# Designing a minibinder against an Actinoplanes DUF695 protein

The target was a DUF695 domain-containing protein from Actinoplanes, possibly just one domain of it. Its binding site combined an acidic strand with a neighbouring loop and helix.

Target sequence: MTEQAVQIGLDLDGEGLPTSEQVAAVRRLERSIEAAIAADDTGELDGDEFGGGQVTLYLYGPDADRLLASVEQLVKDFPAADRWAELRYGDLDDPSALERRIQL

Starting binder, 86 residues: EELVIEFVRNKRGIVLKIYDEEEGESIVFKLNEEDPEEVMSEFVEKLKNADKEVIEDVVEFLEIMAKTDDEYRVALEKFKELLKKL

Folding the sequences together gives this model.
Amino acid sequence: MTEQAVQIGLDLDGEGLPTSEQVAAVRRLERSIEAAIAADDTGELDGDEFGGGQVTLYLYGPDADRLLASVEQLVKDFPAADRWAELRYGDLDDPSALERRIQL
Amino acid sequence: EELVIEFVRNKRGIVLKIYDEEEGESIVFKLNEEDPEEVMSEFVEKLKNADKEVIEDVVEFLEIMAKTDDEYRVALEKFKELLKKL
């Protein structure tokens, strides 16, 4: 089974670790993302990273384009200084897998 | 000395990364049960050189996350044990 990926990046316009309010907002976004990917059956949210004024959300599924489409509007609506997606069209250890970065 | 602190969560647990701009490398520390003594010693030494504000920010973040996540509650307890060695 080939596993593709989408990494959602959010710039919170800060330094270091997020505030309590920022954590709560990201957690709400994560719940919304989980609901959307379950409704469309596009994948799984399996990880996040906080630091450096940024958040990265790690999504996985069989089709990165469909996975991104299922959550794209939720990410665009999230109040952040900057938003982007990085897609990988193949397994993590496949050196020939195509990658894309999309500004949101 | 500028240290960048990142928390990564996934199926395997919670990992704390400390990026040291002077050395251009990350020190990765697992906040689960399986840290060997050598890793803990290296991490303690890095924390001794960190600004207290960085340490306080880490504790505050862990306390926020621990309110709703048992994995972060365990991670917070482990981090507090490490702080006793400073």

Every structure and binding outcome here came from computation, not experiment.

The binder's first strand paired with the target's strand at Asp48 and Phe50, while its second helix lay against the target's Leu17, Pro18, Ser20, Val23 and Phe50. Each candidate made replacements in the parent, meaning the best binder so far.

## The paired strand and the helix beside it

The first candidate was I5V+K11E. Binder Ile5 grazed the target's Leu17 and Phe50 through Gly52, while Lys11 formed a salt bridge with target Glu44 and both hydrogen-bonded to and packed against Asp46. Computed binding held steady. Val5 kept the light contacts, and Glu11 sat near the like-charged Asp46, suggesting that the salt bridge was dispensable.

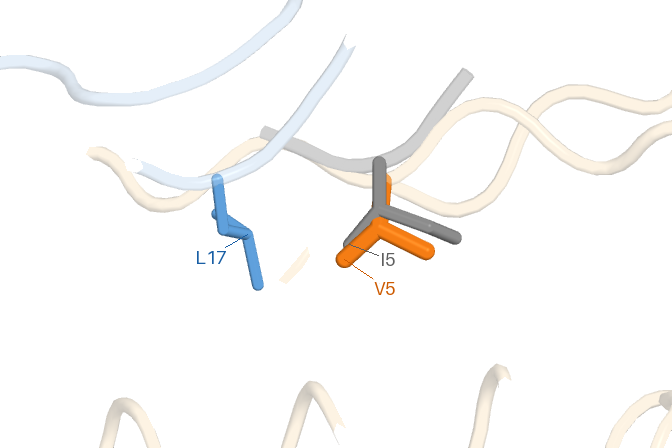
I5V near target Leu17, with the old side chain gray, the new one orange and target residues blue. The close-ups each come from a single predicted structure, whose polar contacts are dashed; a bond that most other predictions lack is treated as absent in the text.

F7Y+M65F changed binder Phe7, which rested on target Leu17 and shared a backbone hydrogen bond with Phe50, and Met65, which lay against target Val23. Predicted affinity fell, and no reliable bound structure emerged. Either replacement might have crowded the interface.

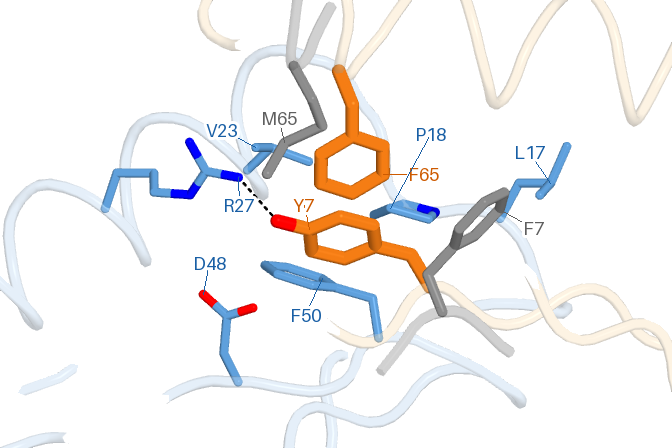
F7Y+M65F with target Leu17, Val23 and Phe50.

F7L alone revisited the position facing target Leu17 and Phe50. It was predicted to be harmless. Leucine preserved both the packing and the backbone bond, so an aromatic ring seemed unnecessary in this parent.

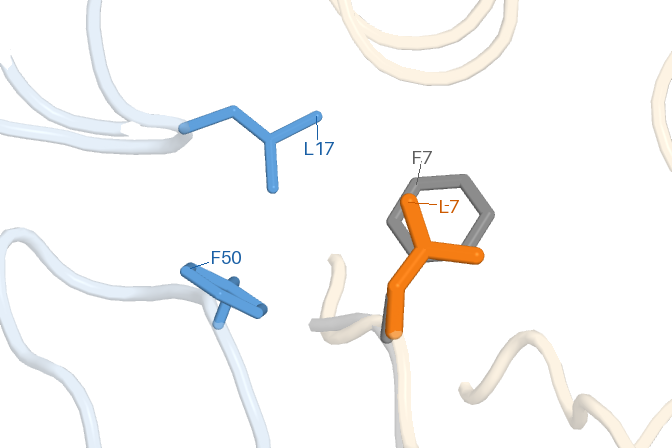
F7L with target Leu17 and Phe50.

In K17A+F61W, binder Lys17 had no lasting target contact, whereas Phe61 nestled against the target's Leu17, Pro18, Val23 and Phe50. Computed binding went down, leaving the binder's placement uncertain. Tryptophan may have fitted this hydrophobic patch poorly, though losing the lysine could also have mattered.

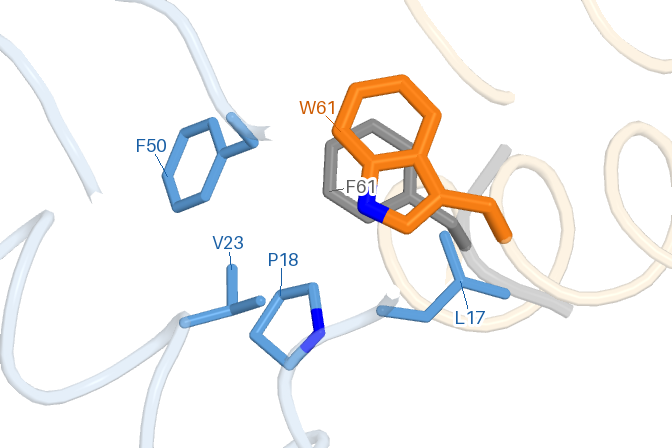
F61W with target Leu17, Pro18, Val23 and Phe50.

F61P replaced that same patch-covering ring on its own. The predicted effect was negative, with no trustworthy complex to inspect. Proline offers less nonpolar surface and cannot donate a helical backbone hydrogen bond, so both packing and helix shape probably suffered.

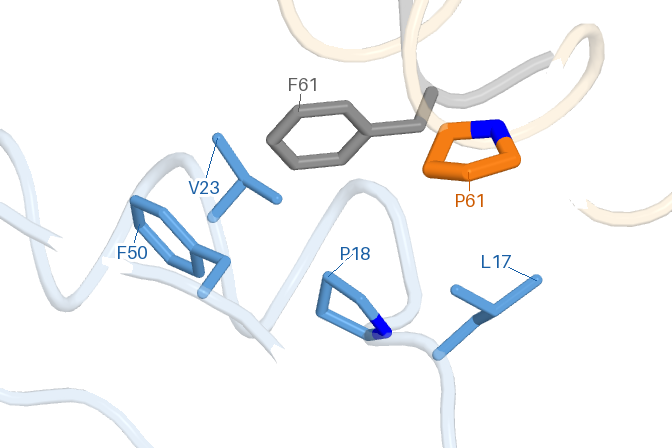
F61P with target Leu17, Pro18, Val23 and Phe50.

L82V shortened a residue in the binder's third helix that had no persistent target contact. Predicted affinity was essentially unchanged. Valine also stayed off the interface, which likely explained the tolerance.

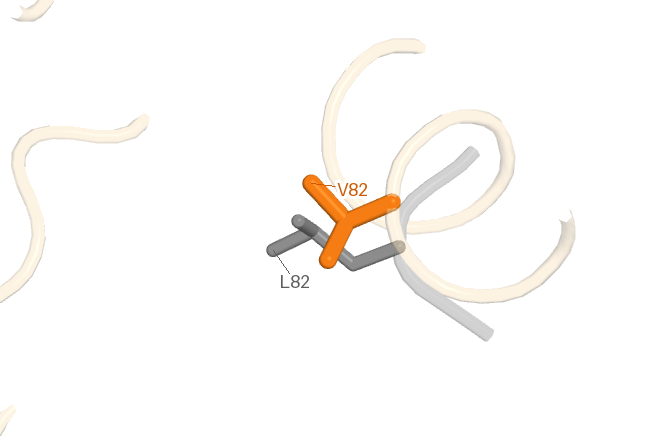
L82V, with no target residue close enough to draw.

F61N+Y72F altered the binder's ring on the hydrophobic patch along with Tyr72, which brushed the target's Arg27 and Asp48. Predicted affinity was lower, and the docking was unresolved. Polar asparagine would suit that patch badly, but its effect was not separated from the loss of the tyrosine hydroxyl.

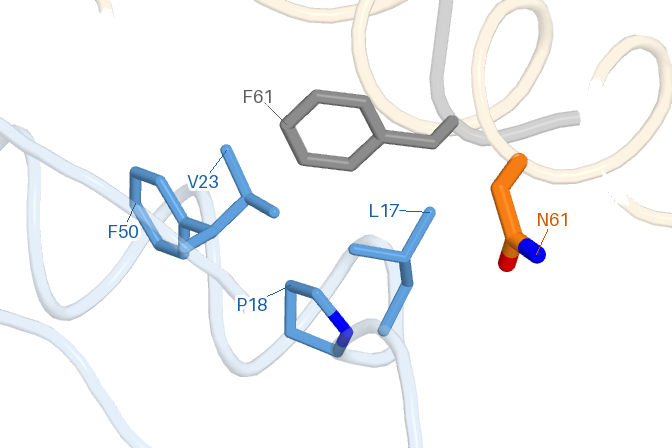
F61N with target Leu17, Pro18, Val23 and Phe50.

## The acidic strand and its surroundings

K11H replaced the binder lysine that reached target Glu44 and Asp46. Computed binding stayed level. Histidine lost the salt bridge, but retained the backbone bond and packing at Asp46 and added a hydrogen bond there. Again, positive charge appeared optional.

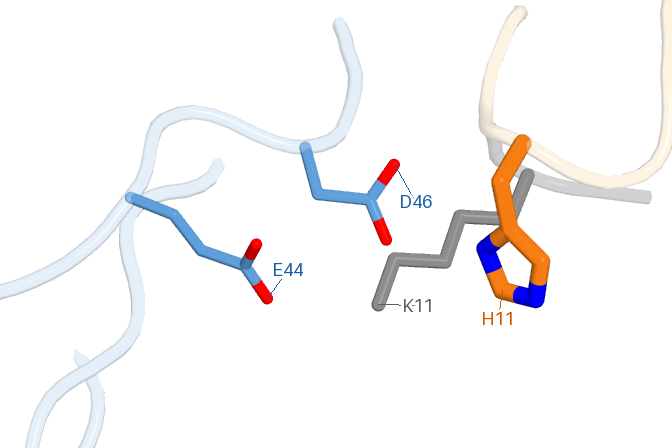
K11H with target Glu44 and Asp46.

V4S changed a residue early in the binder's first strand that lacked a stable target contact. The predicted effect was neutral. Serine made no stable contact either, so the interface probably depended little on this side chain.

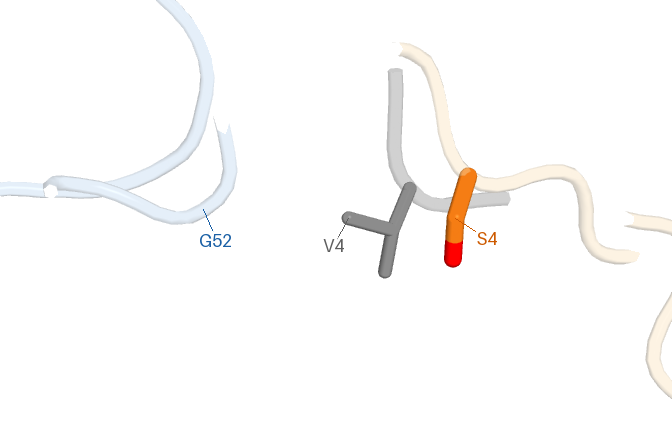
V4S near target Gly52.

K11E+M65F combined replacements at the binder's contacts with target Glu44 and Asp46 and with Val23. Predicted affinity fell, and the complex could not be modelled convincingly. Glu11 had been tolerated earlier, while both Phe65 candidates had lost ground. That cast suspicion on the rigid ring, although it was never tried alone.

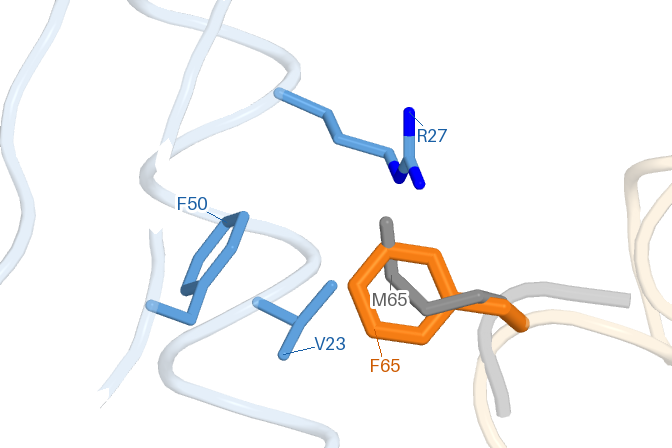
M65F with target Val23, Arg27 and Phe50.

E6T replaced a binder glutamate that lay against target Gly51, close to the negative charge of Glu49. Computed binding went up sharply, and this candidate became the parent. Thr6 hydrogen-bonded to target Glu49 and packed along Glu49, Phe50 and Gly51, while binder Lys17 gained a salt bridge to Glu49. The likely explanation was that repulsion gave way to favorable contacts, helped by threonine's preference for strands.

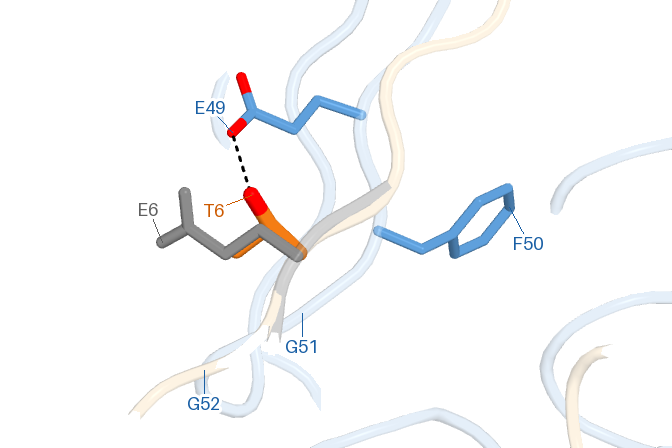
E6T with target Glu49, Phe50, Gly51 and Gly52.

## The hydrophobic patch and the target helix

V58Y enlarged a residue of the binder's second helix that only skimmed target Leu17. It was predicted to be very harmful, and no dependable binding arrangement was found. Tyrosine may have needed more room than this position offered.

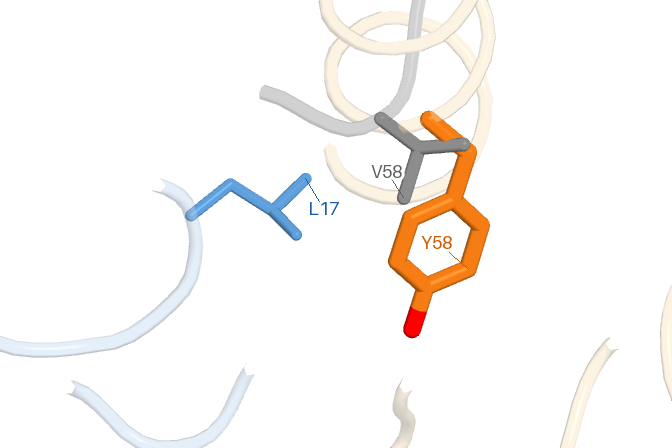
V58Y beside target Leu17.

I5M+F61L changed binder Ile5, lightly touching target Leu17 and Phe50 through Gly52, and Phe61, now seated on Leu17, Pro18 and Phe50. Predicted affinity fell steeply. Met5 grazed only the glycines, Leu61 missed Phe50, and binder Phe7 and Ile64 lost their packing on target Leu17 and Ser20, respectively. Binder Arg9 gained salt bridges to target Glu30 and Asp48, and binder Glu60 met Leu17, but these apparently could not offset the looser hydrophobic packing.

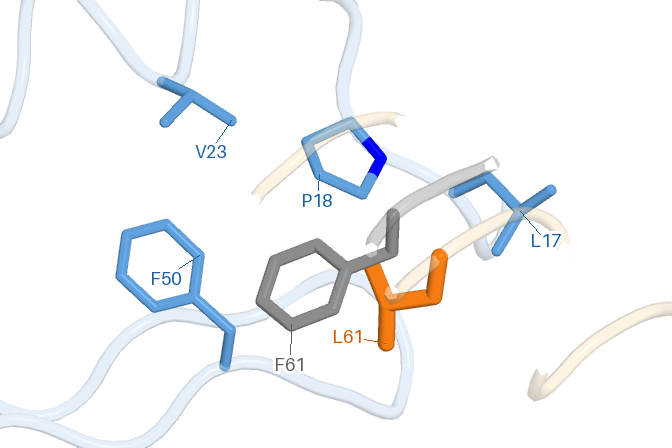
F61L with target Leu17, Pro18, Val23 and Phe50.

N10L+M65Q replaced binder Asn10, which leaned on target Asp46, and Met65, which leaned on Val23. Predicted affinity rose, making this the new parent. Leu10 still packed on Asp46, Gln65 hydrogen-bonded to target Arg27, and binder Lys11 gained packing and a backbone-to-backbone hydrogen bond with Asp46. Longer strand pairing and a polar partner for the arginine were both plausible contributors, so neither replacement could take sole credit.

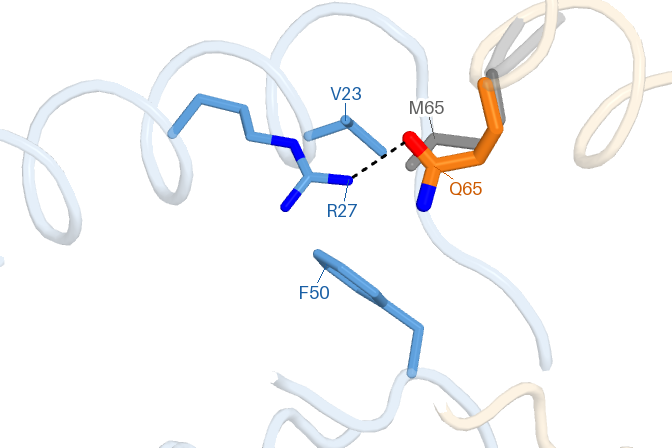
M65Q with target Val23, Arg27 and Phe50.

## The strand pairing and the interface margins

F7L+V8T altered binder Phe7, which engaged target Leu17 and Phe50, and Val8, which rested on Glu49. The predicted effect was strongly negative. Leu7 kept its contacts, Thr8 added a hydrogen bond to Glu49, and binder Val58 settled onto target Leu17. However, binder Lys11 lost its backbone bond and packing with Asp46, suggesting that the end of the pairing had loosened. F7L had been tolerated alone, which pointed toward V8T, though that was in a different parent.

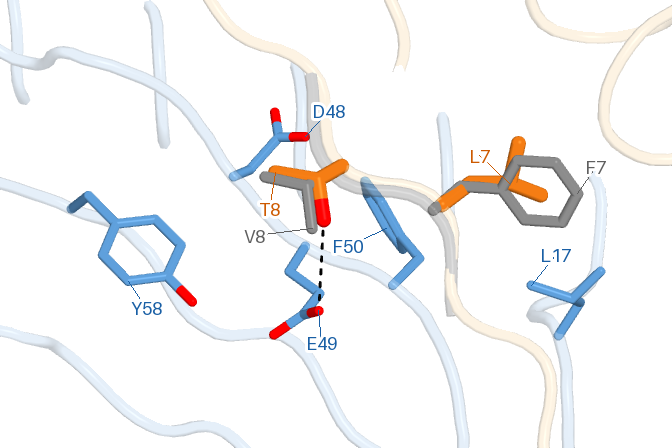
F7L+V8T with target Leu17, Glu49 and Phe50.

N32D added a negative charge in a binder loop with no regular target contact. Computed binding barely moved. Asp32 likewise stayed clear, probably too distant for its charge to matter.

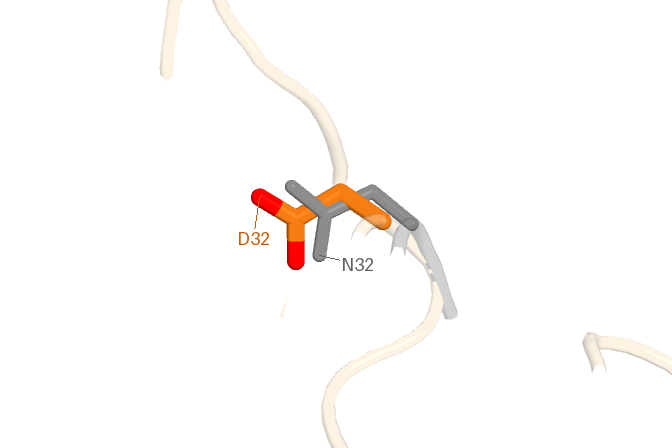
N32D, with no target residue near enough to show.

D69A removed a binder loop aspartate that had formed a salt bridge with target Arg27 in the starting design but had no consistent contact in this parent. Predicted affinity was much lower. Ala69 made no lasting contact, while binder Arg9 now sat near the like-charged Arg27. The aspartate may have balanced these charges or held the loop in shape.

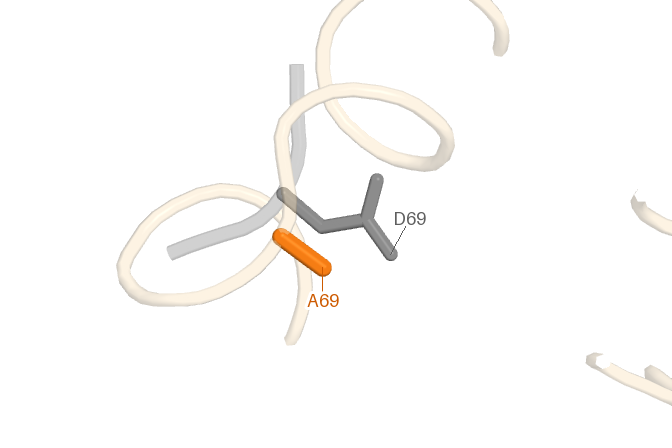
D69A, with no target residue within drawing range.

F61I+I64T changed the binder residues covering target Leu17, Pro18 and Phe50, and target Ser20 and Val23, respectively. Computed binding went down substantially. Ile61 kept Leu17 and Pro18 but missed Phe50, and Thr64 merely brushed Ser20. The smaller side chains probably left the patch poorly covered, though their separate costs were unknown.

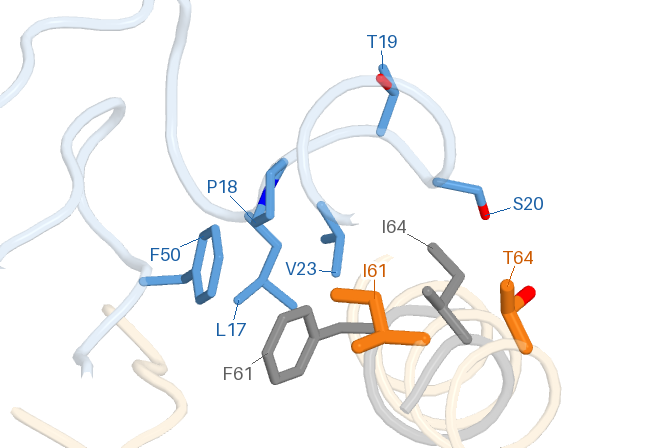
F61I+I64T with target Leu17, Pro18, Ser20, Val23 and Phe50.

V44I slightly enlarged a residue in the binder's first helix that had no sustained target contact. Predicted affinity fell by a wide margin. Isoleucine made no such contact either, so the interface offered no explanation. Disturbed packing within the binder was one possibility.

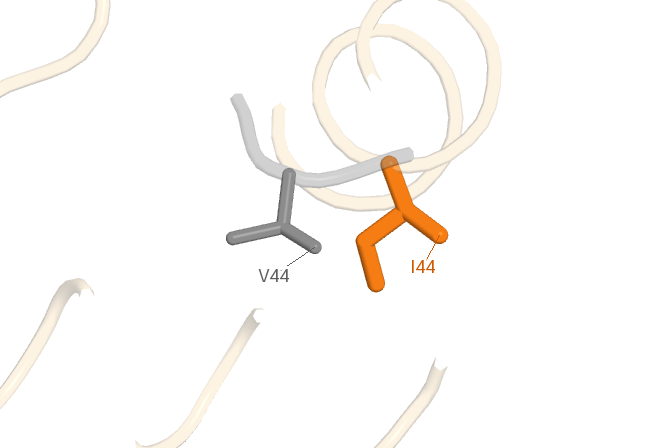
V44I, with no target residue close enough to appear.

## What the predictions favored at this site

The best design carried E6T+N10L+M65Q. Its predicted affinity was far higher than that of the starting binder, and its interface was modelled with confidence.

Final binder: EELVITFVRLKRGIVLKIYDEEEGESIVFKLNEEDPEEVMSEFVEKLKNADKEVIEDVVEFLEIQAKTDDEYRVALEKFKELLKKL

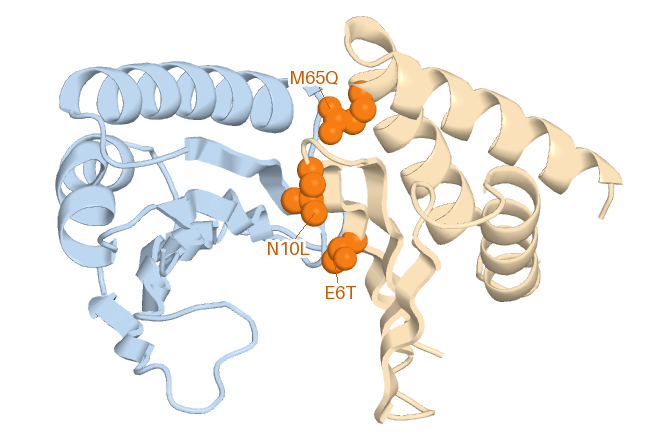
The final complex, with the target pale blue, the binder pale orange and side chains that differ from the start as orange spheres.

Along the acidic strand, the predictions favored backbone pairing from binder positions 7, 9 and 11 to target Phe50, Asp48 and Asp46. The clearest gain came from a small, neutral hydrogen-bonding side chain at binder position 6, facing target Glu49. Nonpolar Phe7, Val8 and Leu10 supplied the binder's packing there. Its Lys11, Arg12 and Lys17 formed salt bridges with target Glu44, Asp46 and Glu49, respectively, although the charge at position 11 had been dispensable in the starting design.

At the hydrophobic patch, the predictions favored binder Phe61 against target Leu17, Pro18 and Phe50, and Ile64 against Ser20 and Val23. Every candidate that replaced Phe61 had lower computed binding, though only proline was tried alone. Near target Arg27, they favored polar Gln65, introduced together with Leu10, and keeping Asp69.

The features to avoid were an acid at binder position 6, a bulky ring at 58 and probably at 65, and reduced hydrophobic coverage at 61 and 64. Binder Val44 and Asp69 were also best left alone, since both mattered to predicted affinity even without steady target contacts.